# Substitutions in a Minibinder Against BlaI

An exposed leucine, flanked by threonines and charged side chains, marks a helical surface of the transcriptional regulator BlaI from Microbacteriaceae. This surface is the target of a 94-residue minibinder. Every structure and outcome below reflects a computed view of the interface, not a laboratory measurement.

Target sequence: MSIGRQRPRGELEAAIMDALWDADDPLTAKDVVARIPDPRPALTTVLTVLERLGQKGLVTRSDEARALTFAPARSRTDHAASLMSGALAATKDREAALLRFAGTLDGDDLTALRRALGGGDRA

Starting binder: SEAAVEKLADTIKSYYFDLLDAVKAGEVSVEDSDDLVSYILPDVSEEDKEEARELFKKALREGAEEFLAGNENGGEEIFNKYRGEFKEIIRRNQ

In silico complex, binder last:
Amino acid sequence: MSIGRQRPRGELEAAIMDALWDADDPLTAKDVVARIPDPRPALTTVLTVLERLGQKGLVTRSDEARALTFAPARSRTDHAASLMSGALAATKDREAALLRFAGTLDGDDLTALRRALGGGDRA
Amino acid sequence: SEAAVEKLADTIKSYYFDLLDAVKAGEVSVEDSDDLVSYILPDVSEEDKEEARELFKKALREGAEEFLAGNENGGEEIFNKYRGEFKEIIRRNQ
Repeated sequence: MSIGRQRPRGELEAAIMDALWDADDPLTAKDVVARIPDPRPALTTVLTVLERLGQKGLVTRSDEARALTFAPARSRTDHAASLMSGALAATKDREAALLRFAGTLDGDDLTALRRALGGGDRA
Repeated sequence: SEAAVEKLADTIKSYYFDLLDAVKAGEVSVEDSDDLVSYILPDVSEEDKEEARELFKKALREGAEEFLAGNENGGEEIFNKYRGEFKEIIRRNQ
């Protein structure tokens, strides 16, 4: 049973990133709060998380307008690719890691990977 | 460098205005700014972070008071009053 506390920090970070990725334009912190499902986080909490995400390189901040606006540093798919690249870079035996990763893919993802690697037209 | 000090002071100013608008609307208390200030100043000692947090809250309170007194430019005047103190905190930690 929830006791009225705000959601865990990792869940809030994900909700903020989703709000930024779903937007067509950079958002103010108030815009972000409005896009997060209930319970709505405090504005100061969102600002604090946005600043932390900025220091991690996940969010960019612009002060060209009077109010600060925030946008994701990368698209949703580029972010996923960056995480995968980072994990690979952290391992000593990259070939083994790639083989194990490929072995975990379901059929749809494996088909997509083969297509991306040149399963297409190769005249 | 002095350019980096100015840039961080400008960042503080930008967050000050966002929070001031919320404080003026009764949506946020000044006390809720402490975590944000700590994240804005990651390379500042804990002692100097405490000084910055108190200074930031002081600026928010005074800016809100100026608004209640009808001074349209009060928020900027108050931040400019304290800008030098923020810059000194930043410089001490470079």

The starting binder faces the target with helices 1 and 2 and the loop between them. Each substitution is made in the best design so far and compared with it.

## T11V

Introducing T11V into the binder decreases its predicted affinity. Thr11, in helix 1, hydrogen bonds to the target's Arg61, whereas the variant cannot be placed reliably. Valine has a similar shape but no hydroxyl, so losing that bond is the likely cost.

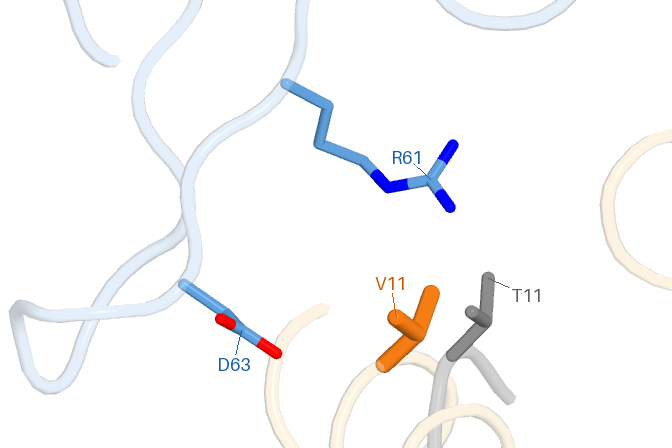
T11V near the target's Arg61 and Asp63, with the old side chain gray, the new one orange and target residues blue. The close-ups each come from a single predicted structure, whose polar contacts are dashed; only those that persist from model to model count as bonds in the text.

## L36Y

The verdict on L36Y is far poorer predicted binding. Leu36, in helix 2, rests against the target's Leu47 and shares a backbone hydrogen bond with its Thr48. With tyrosine, no dependable complex emerges, perhaps because the ring is too bulky.

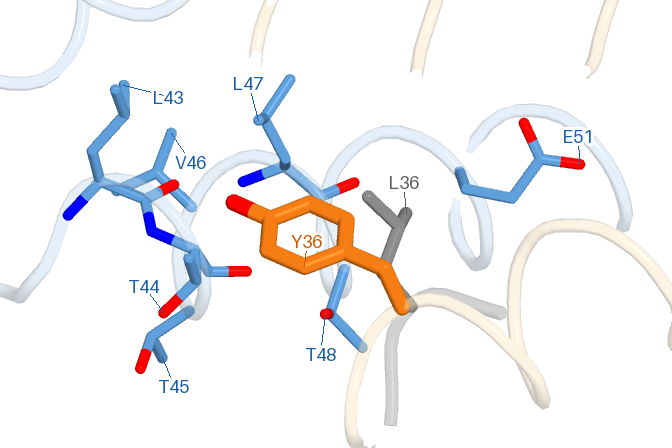
L36Y overlaid on the earlier pose, near the target's Leu47 and Thr48.

## Y39F

The Y39F variant is predicted to bind much worse. Tyr39, in helix 2, lies against target residues Thr48 and Arg52, with a backbone hydrogen bond to Gln55. Removing only its hydroxyl leaves the binder's placement uncertain, suggesting that these surroundings prefer a polar side chain.

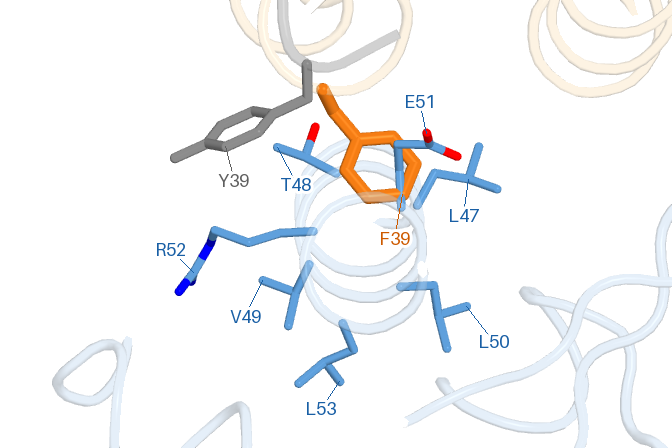
Y39F overlaid on the earlier pose, near the target's Thr48, Glu51 and Arg52.

## L19K

L19K in the binder is expected to lower affinity. Leu19, in helix 1, makes a hydrophobic contact with the target's Leu47. The variant has no clear docking position, plausibly because lysine brings a charge to a nonpolar patch.

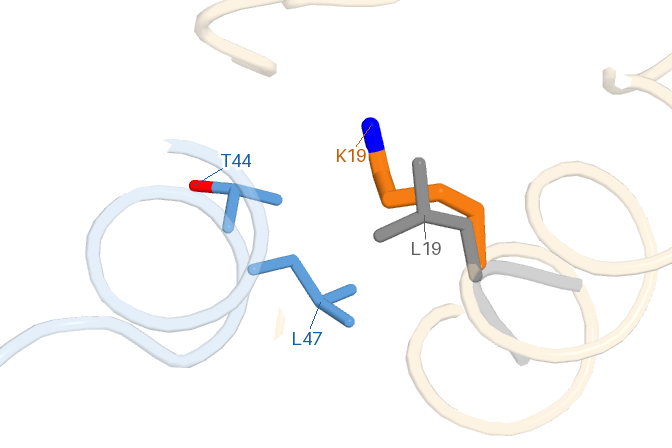
L19K overlaid on the earlier pose, near the target's Thr44 and Leu47.

## D35S

In the D35S variant, modelled binding is far weaker than in the best design so far. Asp35, in helix 2, only grazes the target's Thr48, yet serine leaves the complex poorly defined. So slight a contact does not explain the loss.

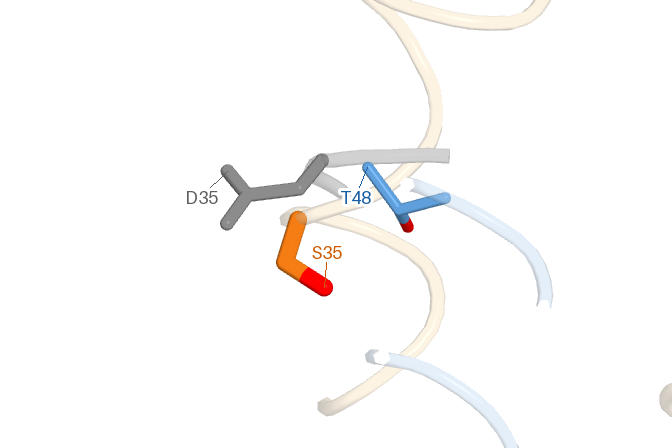
D35S overlaid on the earlier pose, near the target's Thr48.

## L19Y

With L19Y, predicted binding goes down sharply. The contact between the binder's Leu19 and the target's Leu47 gives way to an uncertain arrangement. Taken with lysine, this suggests a preference for a compact, nonpolar side chain.

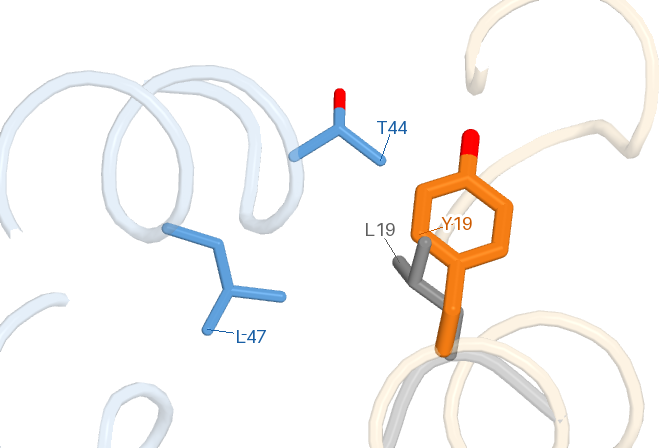
L19Y overlaid on the earlier pose, near the target's Thr44 and Leu47.

## L36V

Introducing L36V greatly decreases predicted affinity, and the binder finds no convincing orientation. Valine is hydrophobic, but it is shorter than leucine, less suited to helices, and may not reach the target's Leu47. The starting binder remains the best design so far.

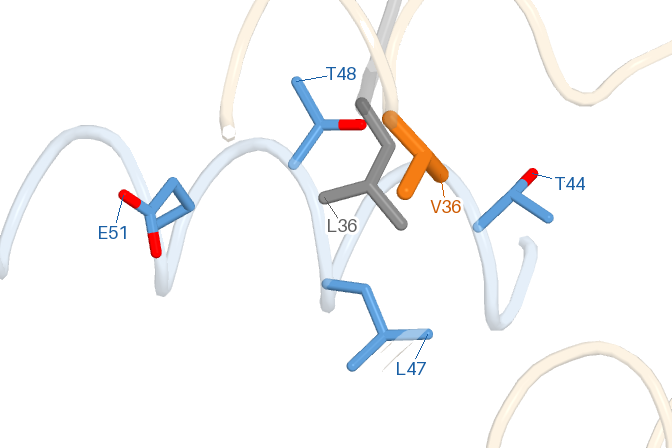
L36V overlaid on the earlier pose, near the target's Leu47 and Thr48.

## D18P

The verdict on D18P is greatly improved predicted binding. Asp18, in helix 1, sits against the target's Leu68, while proline only brushes that residue and the target's Leu43. Removing a charge beside leucines may help, or proline may reshape the helix, but the contacts alone do not explain the gain. D18P is carried forward.

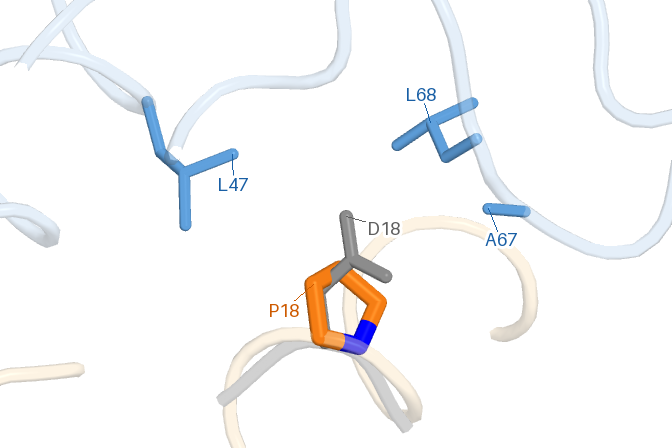
D18P near the target's Leu47, Ala67 and Leu68.

## Y15H

The Y15H variant is predicted to bind much worse. Tyr15, in helix 1, nestles among target residues Leu47, Glu51, Arg61 and Leu68 and hydrogen bonds to Glu51. With histidine, the binding mode is unresolved. Its smaller ring probably cannot both cover the leucines and reach the glutamate.

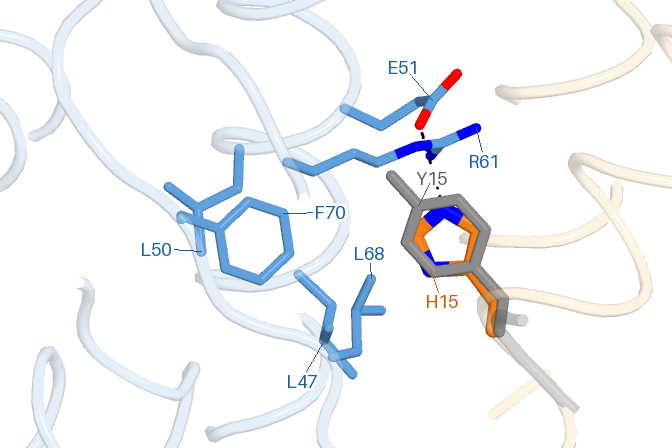
Y15H near the target's Leu47, Glu51, Arg61 and Leu68.

## L36M

L36M in the binder is expected to lower affinity substantially. Methionine meets the target's Leu47 as leucine does, so no lost partner accounts for the result. With aromatic, shorter and more flexible replacements all faring badly, leucine's particular shape appears to matter.

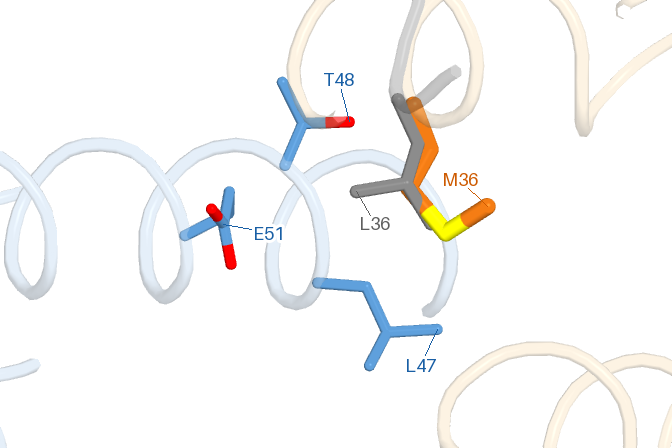
L36M near the target's Leu47, Thr48 and Glu51.

## D35F

In the D35F variant, computed binding is far weaker than in the best design so far. Aspartate's marginal contact with the target's Thr48 again offers little explanation, and the variant yields no trustworthy complex. Serine and phenylalanine both remove a negative charge, which may be the common cause.

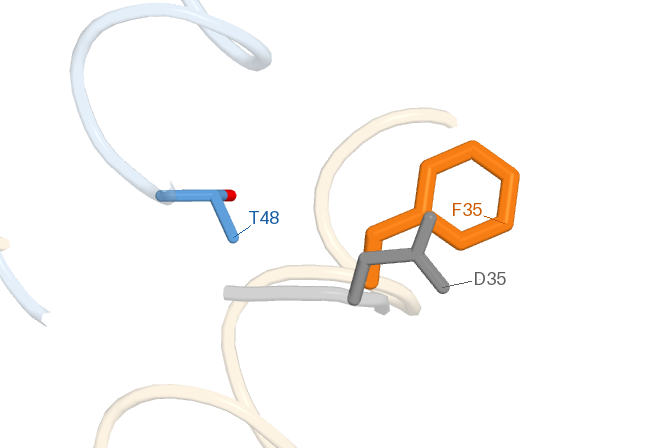
D35F overlaid on the earlier pose, near the target's Thr48.

## F67E

With F67E, predicted binding goes up. Phe67, in the binder's helix 3, has no consistent partner on the target, whereas glutamate forms a salt bridge with the target's Arg66. This pairing of opposite charges may supply the gain. F67E is carried forward alongside D18P.

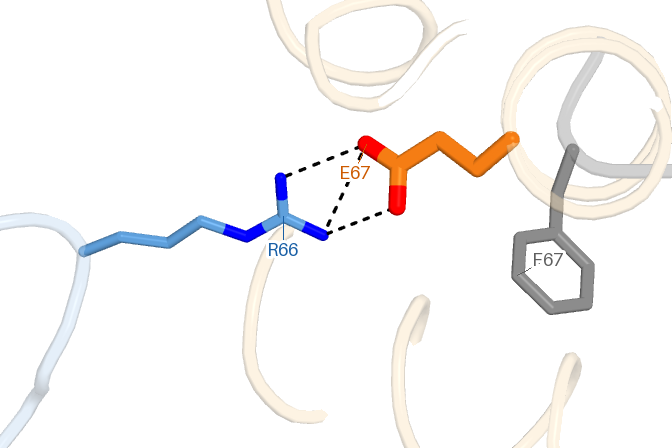
F67E near the target's Arg66.

## D32W

Introducing D32W into the binder decreases its predicted affinity. Both Asp32, in helix 2, and its replacement lean on the target's Thr44. The large indole gains no new partner and may suit this small, polar neighbor less well.

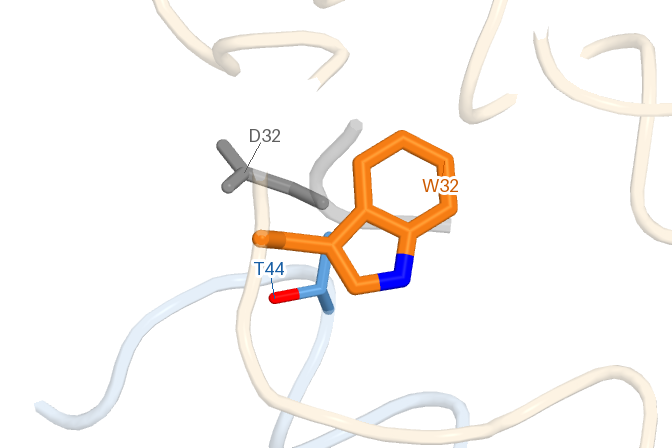
D32W near the target's Thr44.

## Y39D

The verdict on Y39D is essentially unchanged predicted binding. Aspartate gives up tyrosine's contact with the target's Thr48, but stays against its Arg52, adds a salt bridge there and keeps the backbone hydrogen bond to its Gln55. The loss and gain may cancel. The binder retains Tyr39.

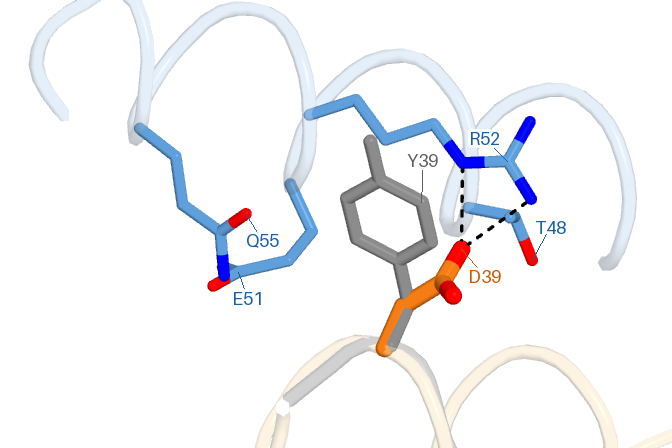
Y39D near the target's Thr48, Arg52 and Gln55.

## I40R

The I40R variant is predicted to bind much worse. Ile40, in helix 2, presses against the target's Glu51, which arginine scarcely reaches despite its complementary charge. The binder's Leu36 gains contact with the target's Thr48, but Tyr15 loses the target's Arg61, and Val28 and Asp32 both lose its Thr44. These scattered changes suggest that arginine shifts the whole binder.

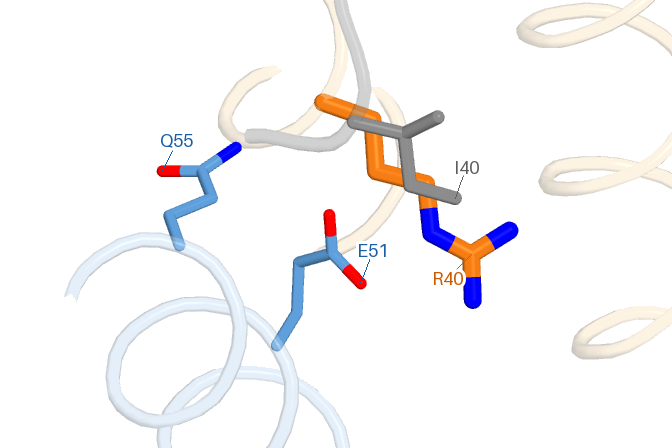
I40R near the target's Glu51 and Gln55.

## Y39T

Y39T in the binder is expected to raise affinity. Threonine preserves the contacts with target residues Thr48 and Arg52 and the backbone hydrogen bond to Gln55, and it adds a contact with Glu51. A compact, polar side chain may fit more closely here. Tyrosine, aspartate and threonine all carry side-chain oxygen, which the poorly tolerated phenylalanine lacks, although that variant has an earlier background. Y39T is carried forward.

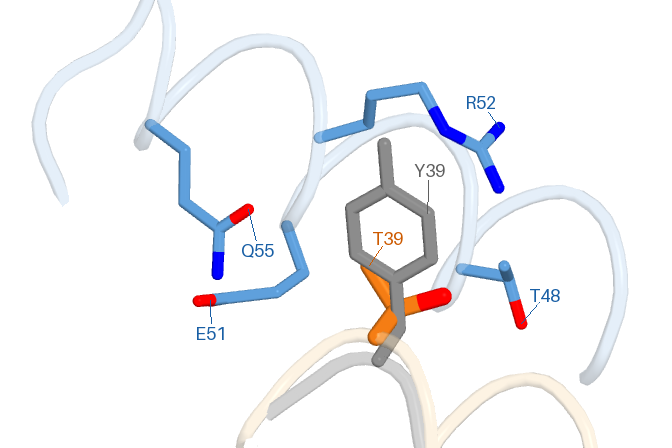
Y39T near the target's Thr48, Glu51, Arg52 and Gln55.

## D18P, Y39T and F67E together

The best design overall combines D18P, Y39T and F67E. It ranks far above the starting binder, and its interface is predicted with confidence.

Final binder: SEAAVEKLADTIKSYYFPLLDAVKAGEVSVEDSDDLVSTILPDVSEEDKEEARELFKKALREGAEEELAGNENGGEEIFNKYRGEFKEIIRRNQ

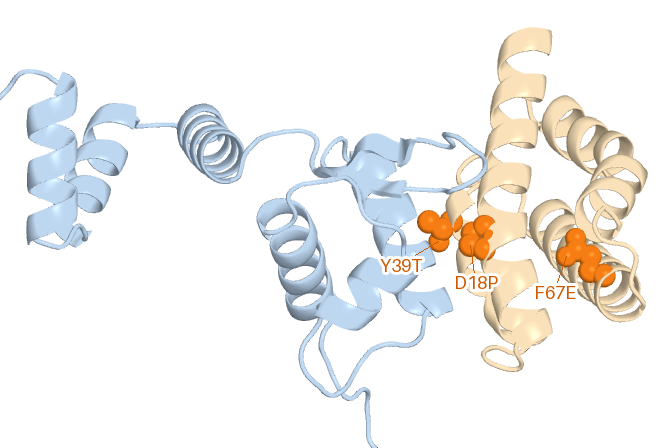
The final complex, with the target pale blue, the binder pale orange and side chains that differ from the start as orange spheres.

The predictions favor a binder that surrounds the target's Leu47 with Tyr15, Leu19 and Leu36. Tyr15 also hydrogen bonds to the target's Glu51 and reaches its Arg61, Leu68 and Phe70. Around this center, they favor a hydroxyl at binder position 11 for the target's Arg61, a small polar threonine at 39, and isoleucine at 40 against the target's Glu51. The binder's Val28 and Asp32 cover the target's Thr44, and its Glu27 pairs with the target's Lys30, though positions 27 and 28 are untested.

Pro18, Asp35 and Glu67 are also favored in the binder, although none is among the main contacts of the final complex. The changes to avoid, by these predictions, are reshaping either central leucine, shrinking Tyr15, removing polarity at 11 or 39, removing the charge at 35, and placing tryptophan at 32 or arginine at 40.